Side-chain changes in a minibinder against MoaC

The target is the bacterial molybdenum cofactor biosynthesis protein MoaC: MVDVSGKEPTRREAVAEALLRADERTLKALQEGALPKADPLPTARAAALLAVKATPGLIPHCHPIPLTDADVEFTLAADAIVVHCHVAATARTGVEMEALCGATIAALTLYDMLKALCPAAEIAHVRLLEKSGGKGGPWRREREDG

The starting binder is: GERLILRDKNGNERPVSSEEEARKVALELERETGEKWVLLYLDKKKAIRFLSDGAMKIGPDMPPEEANKILTR

The two are predicted to dock like this:
Amino acid sequence: MVDVSGKEPTRREAVAEALLRADERTLKALQEGALPKADPLPTARAAALLAVKATPGLIPHCHPIPLTDADVEFTLAADAIVVHCHVAATARTGVEMEALCGATIAALTLYDMLKALCPAAEIAHVRLLEKSGGKGGPWRREREDG
Amino acid sequence: GERLILRDKNGNERPVSSEEEARKVALELERETGEKWVLLYLDKKKAIRFLSDGAMKIGPDMPPEEANKILTR
């Protein structure tokens, strides 16, 4: 763990992405609200928020950070659920690990709740999309869609 | 019946009667003006942004003003 006691607190933000691939019939049923059991999205959102807050207890080099905002957004595509986890704090260290933990646990929760319908579901990636507020300036992942 | 409305980031509103209508209207408005429009379920914390490739963004479980801000950023 790095000593940050000499650093000024700044507004820190990060956005992370997780991609859960699943079959098209499962995604169609989710989009139409036709799943036989509970909607998995509220549960995955709650799990992500808990994971964001638990990050310093899971990632050994992370400092505890009083977060000012956290939210989770889902994009339902034909064969995937895309998770975006946004985290903000006024802090001496960045919040990219909090965002990554939130996205990861949301995707893992979706996998758990959908696996009976789609055992081939997979978390294809977890990655940082954006961060800001550090000395190195803002960073954003280059778009892949053209 | 659920009470539904489309709203952009500036607070402009368009009433809609169904999710199907909302998808059609929101995509047309975005194509014509470039503005992002969000479907809000006024009686519950549900917000949706429709994408041109057929995907849909599901907003966070929060009041409509905050959800709209997230989905239109």

All structures and effects described here come from computation, and none from experiment.

The first variant changes the binder by K57T and K69R. K57 lies on the binder's fifth strand against target T75, while K69, in the second helix, has no lasting contact. With both changes, predicted binding is enhanced, and the variant becomes the incumbent. T57 hydrogen-bonds to target T75, and binder R73 gains a salt bridge to target E73, though R69 remains unengaged. Threonine favors strands, which may contribute.

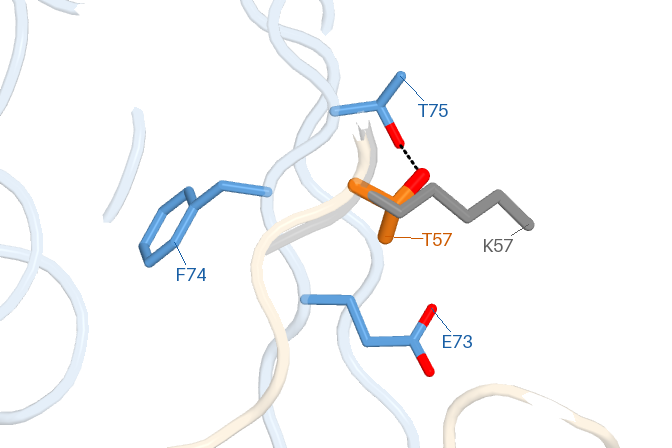
K57T beside target E73, F74 and T75, with the old side chain gray, the new one orange and target residues blue. These views use one predicted model apiece and draw its polar contacts as dashes; the text counts only contacts that most of the models share.

Next come I58E and L71F. Binder I58 rests on target L41 and L76 and shares a backbone hydrogen bond with F74; binder L71 grazes target E73. Should the binder carry these changes, its affinity is expected to fall steeply. No reliable pose emerges, plausibly because a carboxylate is costly to bury among leucines.

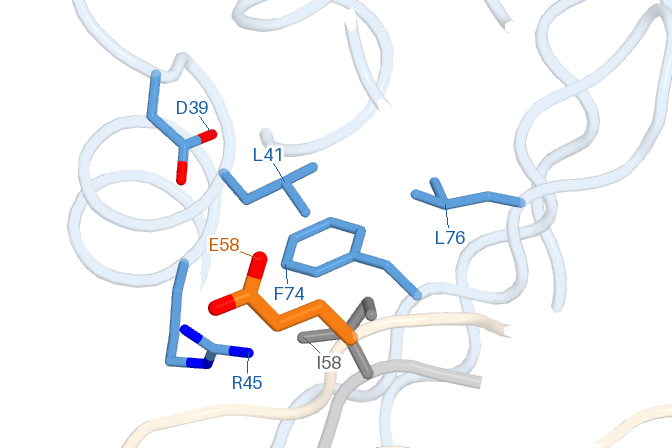
I58E, overlaid on the incumbent's pose, with target L41, F74 and L76.

I58V shortens the same side chain, and R73Y replaces a binder loop arginine that pairs with target D71 and E73 and touches H86. This variant is probably far looser than the incumbent. Its position on the target is unresolved; reduced hydrophobic contact, lost charge or both could be responsible.

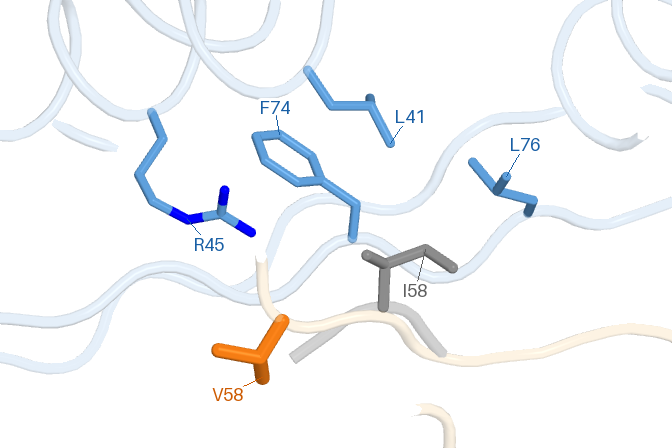
I58V, overlaid on the incumbent's pose, with target L41, F74 and L76.

G59Q and M62A alter a strand glycine whose backbone hydrogen-bonds to target R45 and a loop methionine that brushes target D71. In their presence, modelled binding appears enhanced, and both are retained. Q59 hydrogen-bonds to target D71, and A62 makes no steady contact. Binder T57 now also meets target E73, and binder P60 meets target L41 and P42, suggesting that the strand settles more closely.

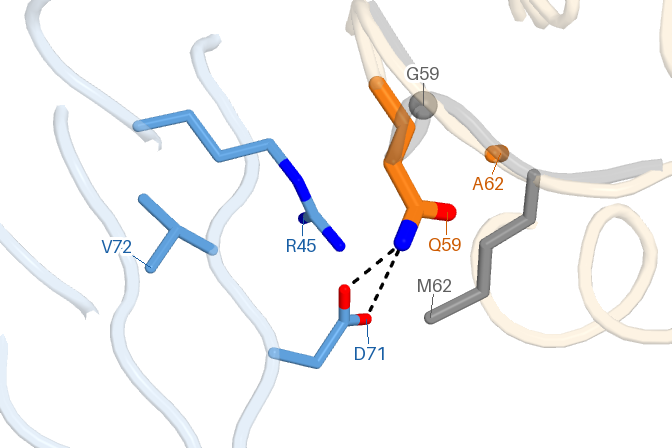
G59Q and M62A near target R45, D71 and V72.

T57I and Q59S replace the binder's hydrogen-bonding partners for target T75 and D71. Affinity is predicted to hold steady, so the incumbent stands. I57 lies against target E73 and T75, S59 skims D71 and V72, and binder E66 approaches the like-charged target D71. Neither hydrogen bond seems essential.

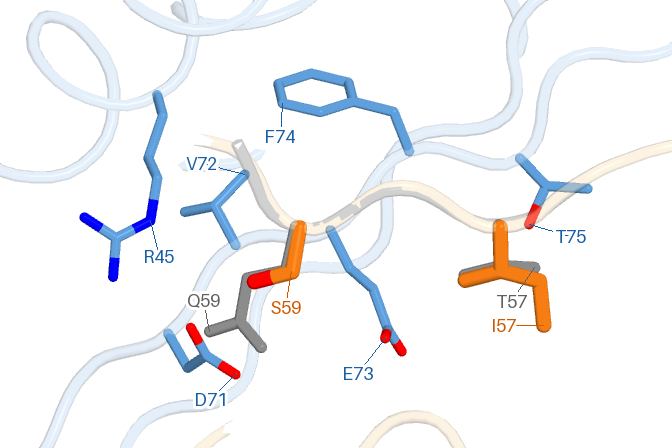
T57I and Q59S with target R45, D71, E73 and T75.

I58R and R73Q change the binder residues facing target L41 and L76 and the acidic pair D71 and E73, respectively. The result is probably much looser than the incumbent. No dependable pose is found, perhaps because charge enters a nonpolar site while leaving a place where it formed salt bridges.

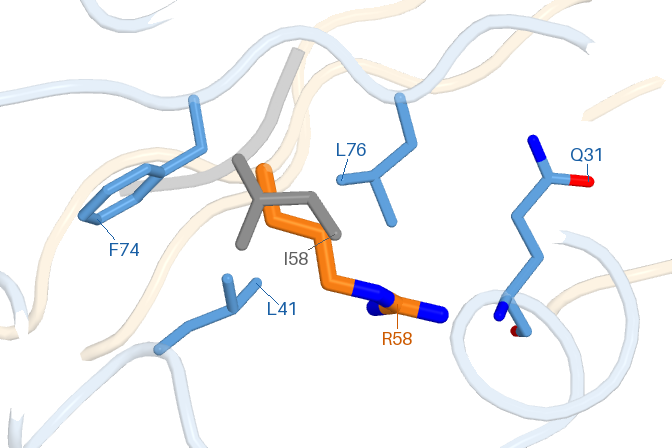
I58R, overlaid on the incumbent's pose, with target L41, F74 and L76.

M56V and Q59I follow. Binder M56 contacts target Q31 and L76, with a backbone hydrogen bond to the latter, and Q59 bonds to target D71. Predicted binding appears unaffected, and neither change is kept. V56 loses Q31 but preserves both interactions with L76, which may matter more. I59 leans on target E73, and binder E66 pairs with target R45.

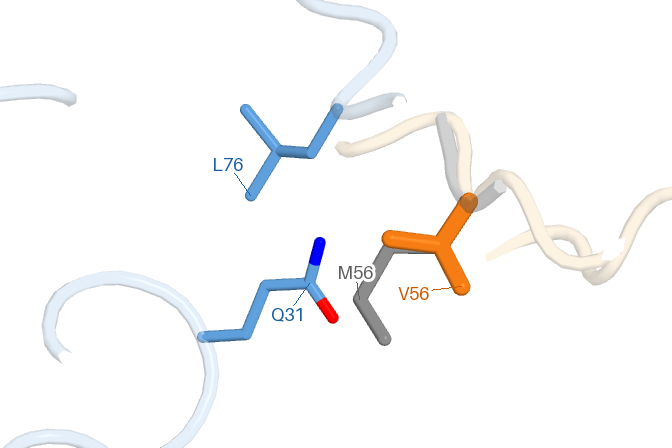
M56V beside target Q31 and L76.

A55I and P60F enlarge residues at opposite ends of the binder strand: A55 touches target A77, and P60 nestles among target L41, P42, R45 and F74. Affinity is expected to drop sharply. The complex cannot be modelled with confidence, and crowding by the phenyl ring is one possible cause.

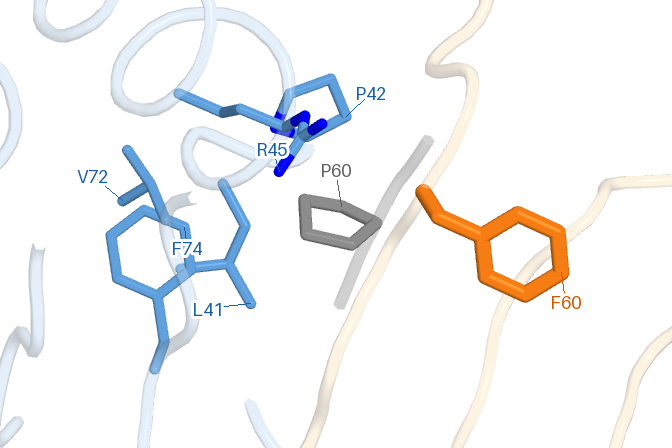
P60F, overlaid on the incumbent's pose, with target L41, P42, R45 and F74.

A55T and R73K alter the binder's contact with target A77 and its salt bridges to target D71 and E73. This variant is probably looser than the incumbent. T55 adds contact with target L76, and binder D61 with target R45. K73 touches target E73 and hydrogen-bonds to H84 but forms neither salt bridge, hinting that arginine's broad guanidinium group matters beyond its charge.

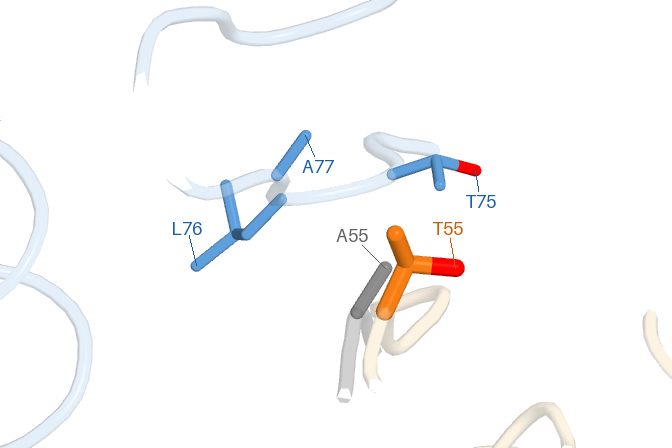
A55T with target T75, L76 and A77.

A55L, again beside target A77, is combined with R69F; in the incumbent, binder R69 by now forms salt bridges with target D69 and D71. Modelled binding appears diminished. L55 reaches target T75, F69 lies on target E73, and the binder's helix gains further contacts. These apparently fail to offset the lost salt bridges and binder M56's lost packing against target L76.

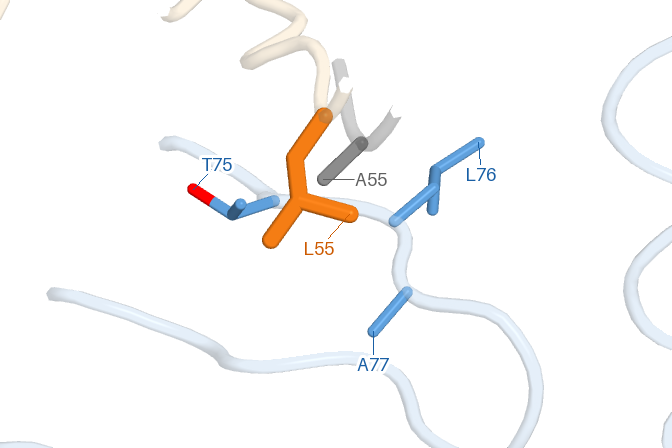
A55L with target T75, L76 and A77.

M56N and P60L replace the binder residues that sit against target Q31 and L76 and against target L41, P42, R45 and F74. With this pair, affinity is predicted to fall greatly. No trustworthy pose remains. Asparagine may be too polar for L76, or leucine too long for the proline's site.

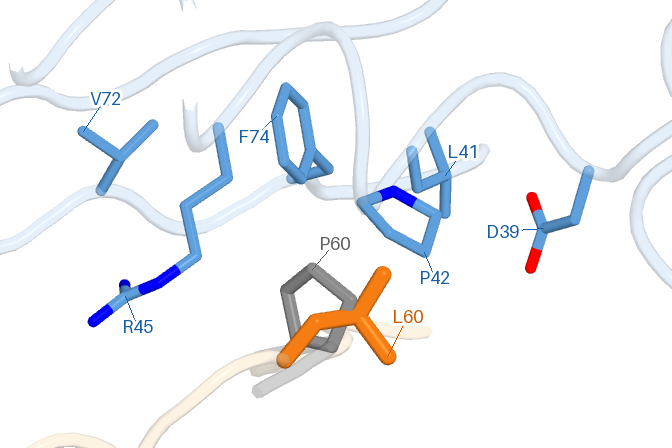
P60L, overlaid on the incumbent's pose, with target L41, P42, R45 and F74.

A55L, next to target A77, now accompanies R73N, at the arginine bridging target D71 and E73. The variant is probably far looser than the incumbent. L55 touches target T75 and A77, and binder M56 again loses its packing on target L76. The short, neutral N73 holds no contact, a likely source of much of the decline.

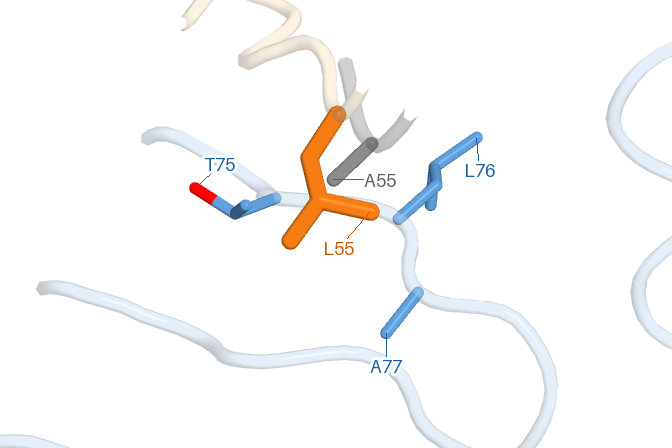
A55L near target T75, L76 and A77.

A55L is then paired with T57I, at residues touching target A77 and target E73 and T75, respectively. In their presence, predicted binding appears diminished. L55 contacts T75 and A77, while I57 keeps only E73. Since T57I was tolerated alongside Q59S, suspicion falls on the leucine, although it is never tested alone.

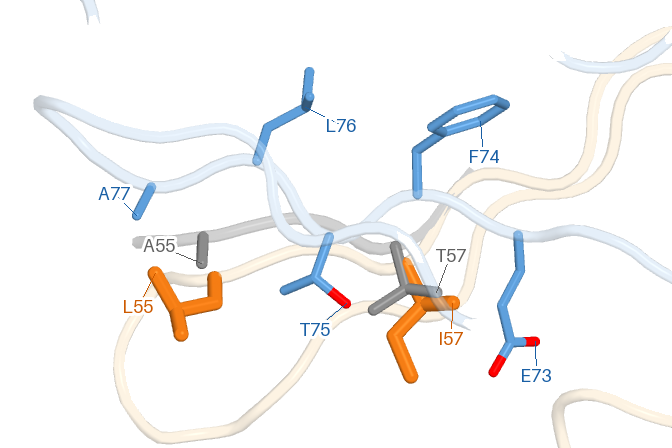
T57I and A55L along target E73 to A77.

L51Q changes a residue of the binder's fourth strand that grazes target T75, and A55V changes the alanine on target A77. Affinity is expected to fall. Q51 has no stable contact, and V55 touches only A77, so its extra bulk seems to bring no benefit.

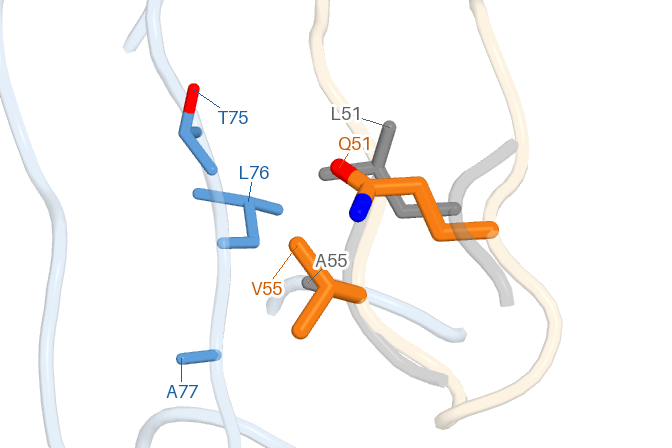
A55V and L51Q near target T75, L76 and A77.

L51I and D61N alter binder residues in marginal contact with target T75 and R45, respectively. This variant is probably much looser than the incumbent. Both contacts persist and do not explain the result, though removing a negative charge near R45 might contribute.

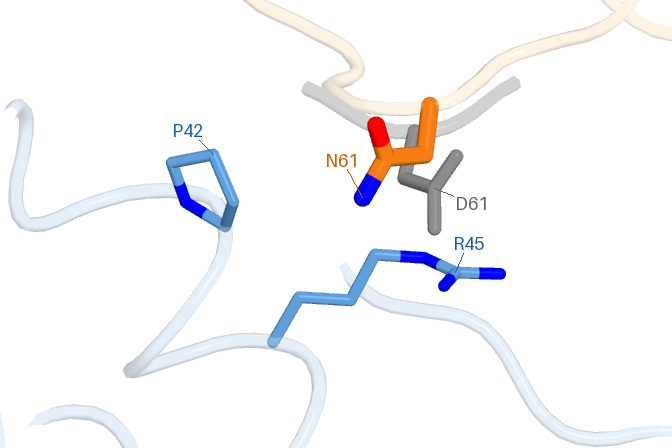
D61N beside target P42 and R45.

Q59L and P60V replace the glutamine bonded to target D71 and the proline against target L41, P42, R45 and F74. Modelled binding appears greatly enhanced, and the variant becomes the incumbent. L59 only brushes target V72. V60 keeps L41, P42 and R45 and adds a backbone hydrogen bond to R45, on which binder D61 now rests. Binder I70 meets target D71, although binder R69 loses its bridge to that residue and E66 nears the like-charged target D69. Valine's compact shape and preference for strands may explain the gain, but the two changes are not separated.

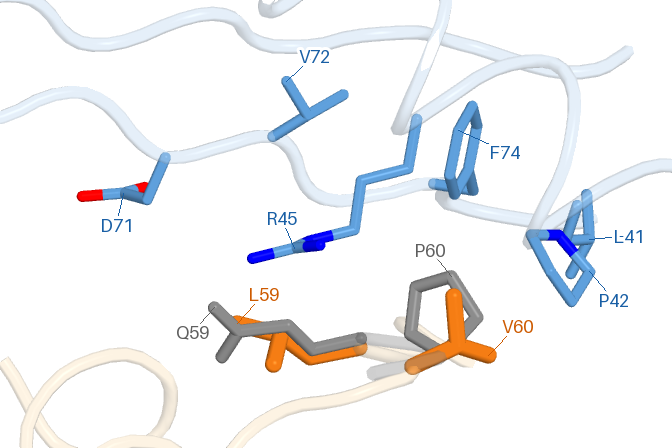
P60V and Q59L with target L41, P42, R45, D71 and V72.

This variant is the best overall. It carries K57T, G59L, P60V, M62A and K69R, has a confidently modelled interface, and is predicted to bind far better than the start: GERLILRDKNGNERPVSSEEEARKVALELERETGEKWVLLYLDKKKAIRFLSDGAMTILVDAPPEEANRILTR

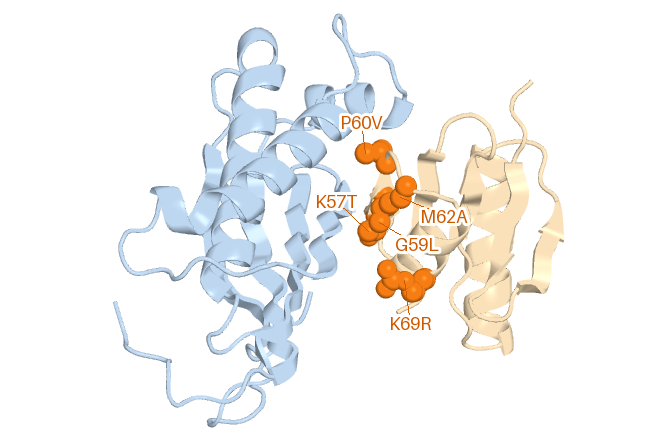
The final complex, with the target pale blue, the binder pale orange and side chains that differ from the start as orange spheres.

The predictions favor a binder strand that pairs, through the backbones of M56 and I58, with target L76 and F74. They favor isoleucine at binder position 58 against target L41 and L76, a nonpolar residue at 56, and compact valine at 60 against target L41, P42 and R45. Threonine suits 57, opposite target T75, while 59 accepts varied side chains. Arginines at binder positions 69 and 73 complement the target's acidic D69, D71 and E73. The predictions argue against enlarging binder A55, placing charge at 58, putting leucine or phenylalanine at 60, replacing either arginine and, less clearly, neutralizing D61. Because every variant combines two changes, each of these preferences remains an inference.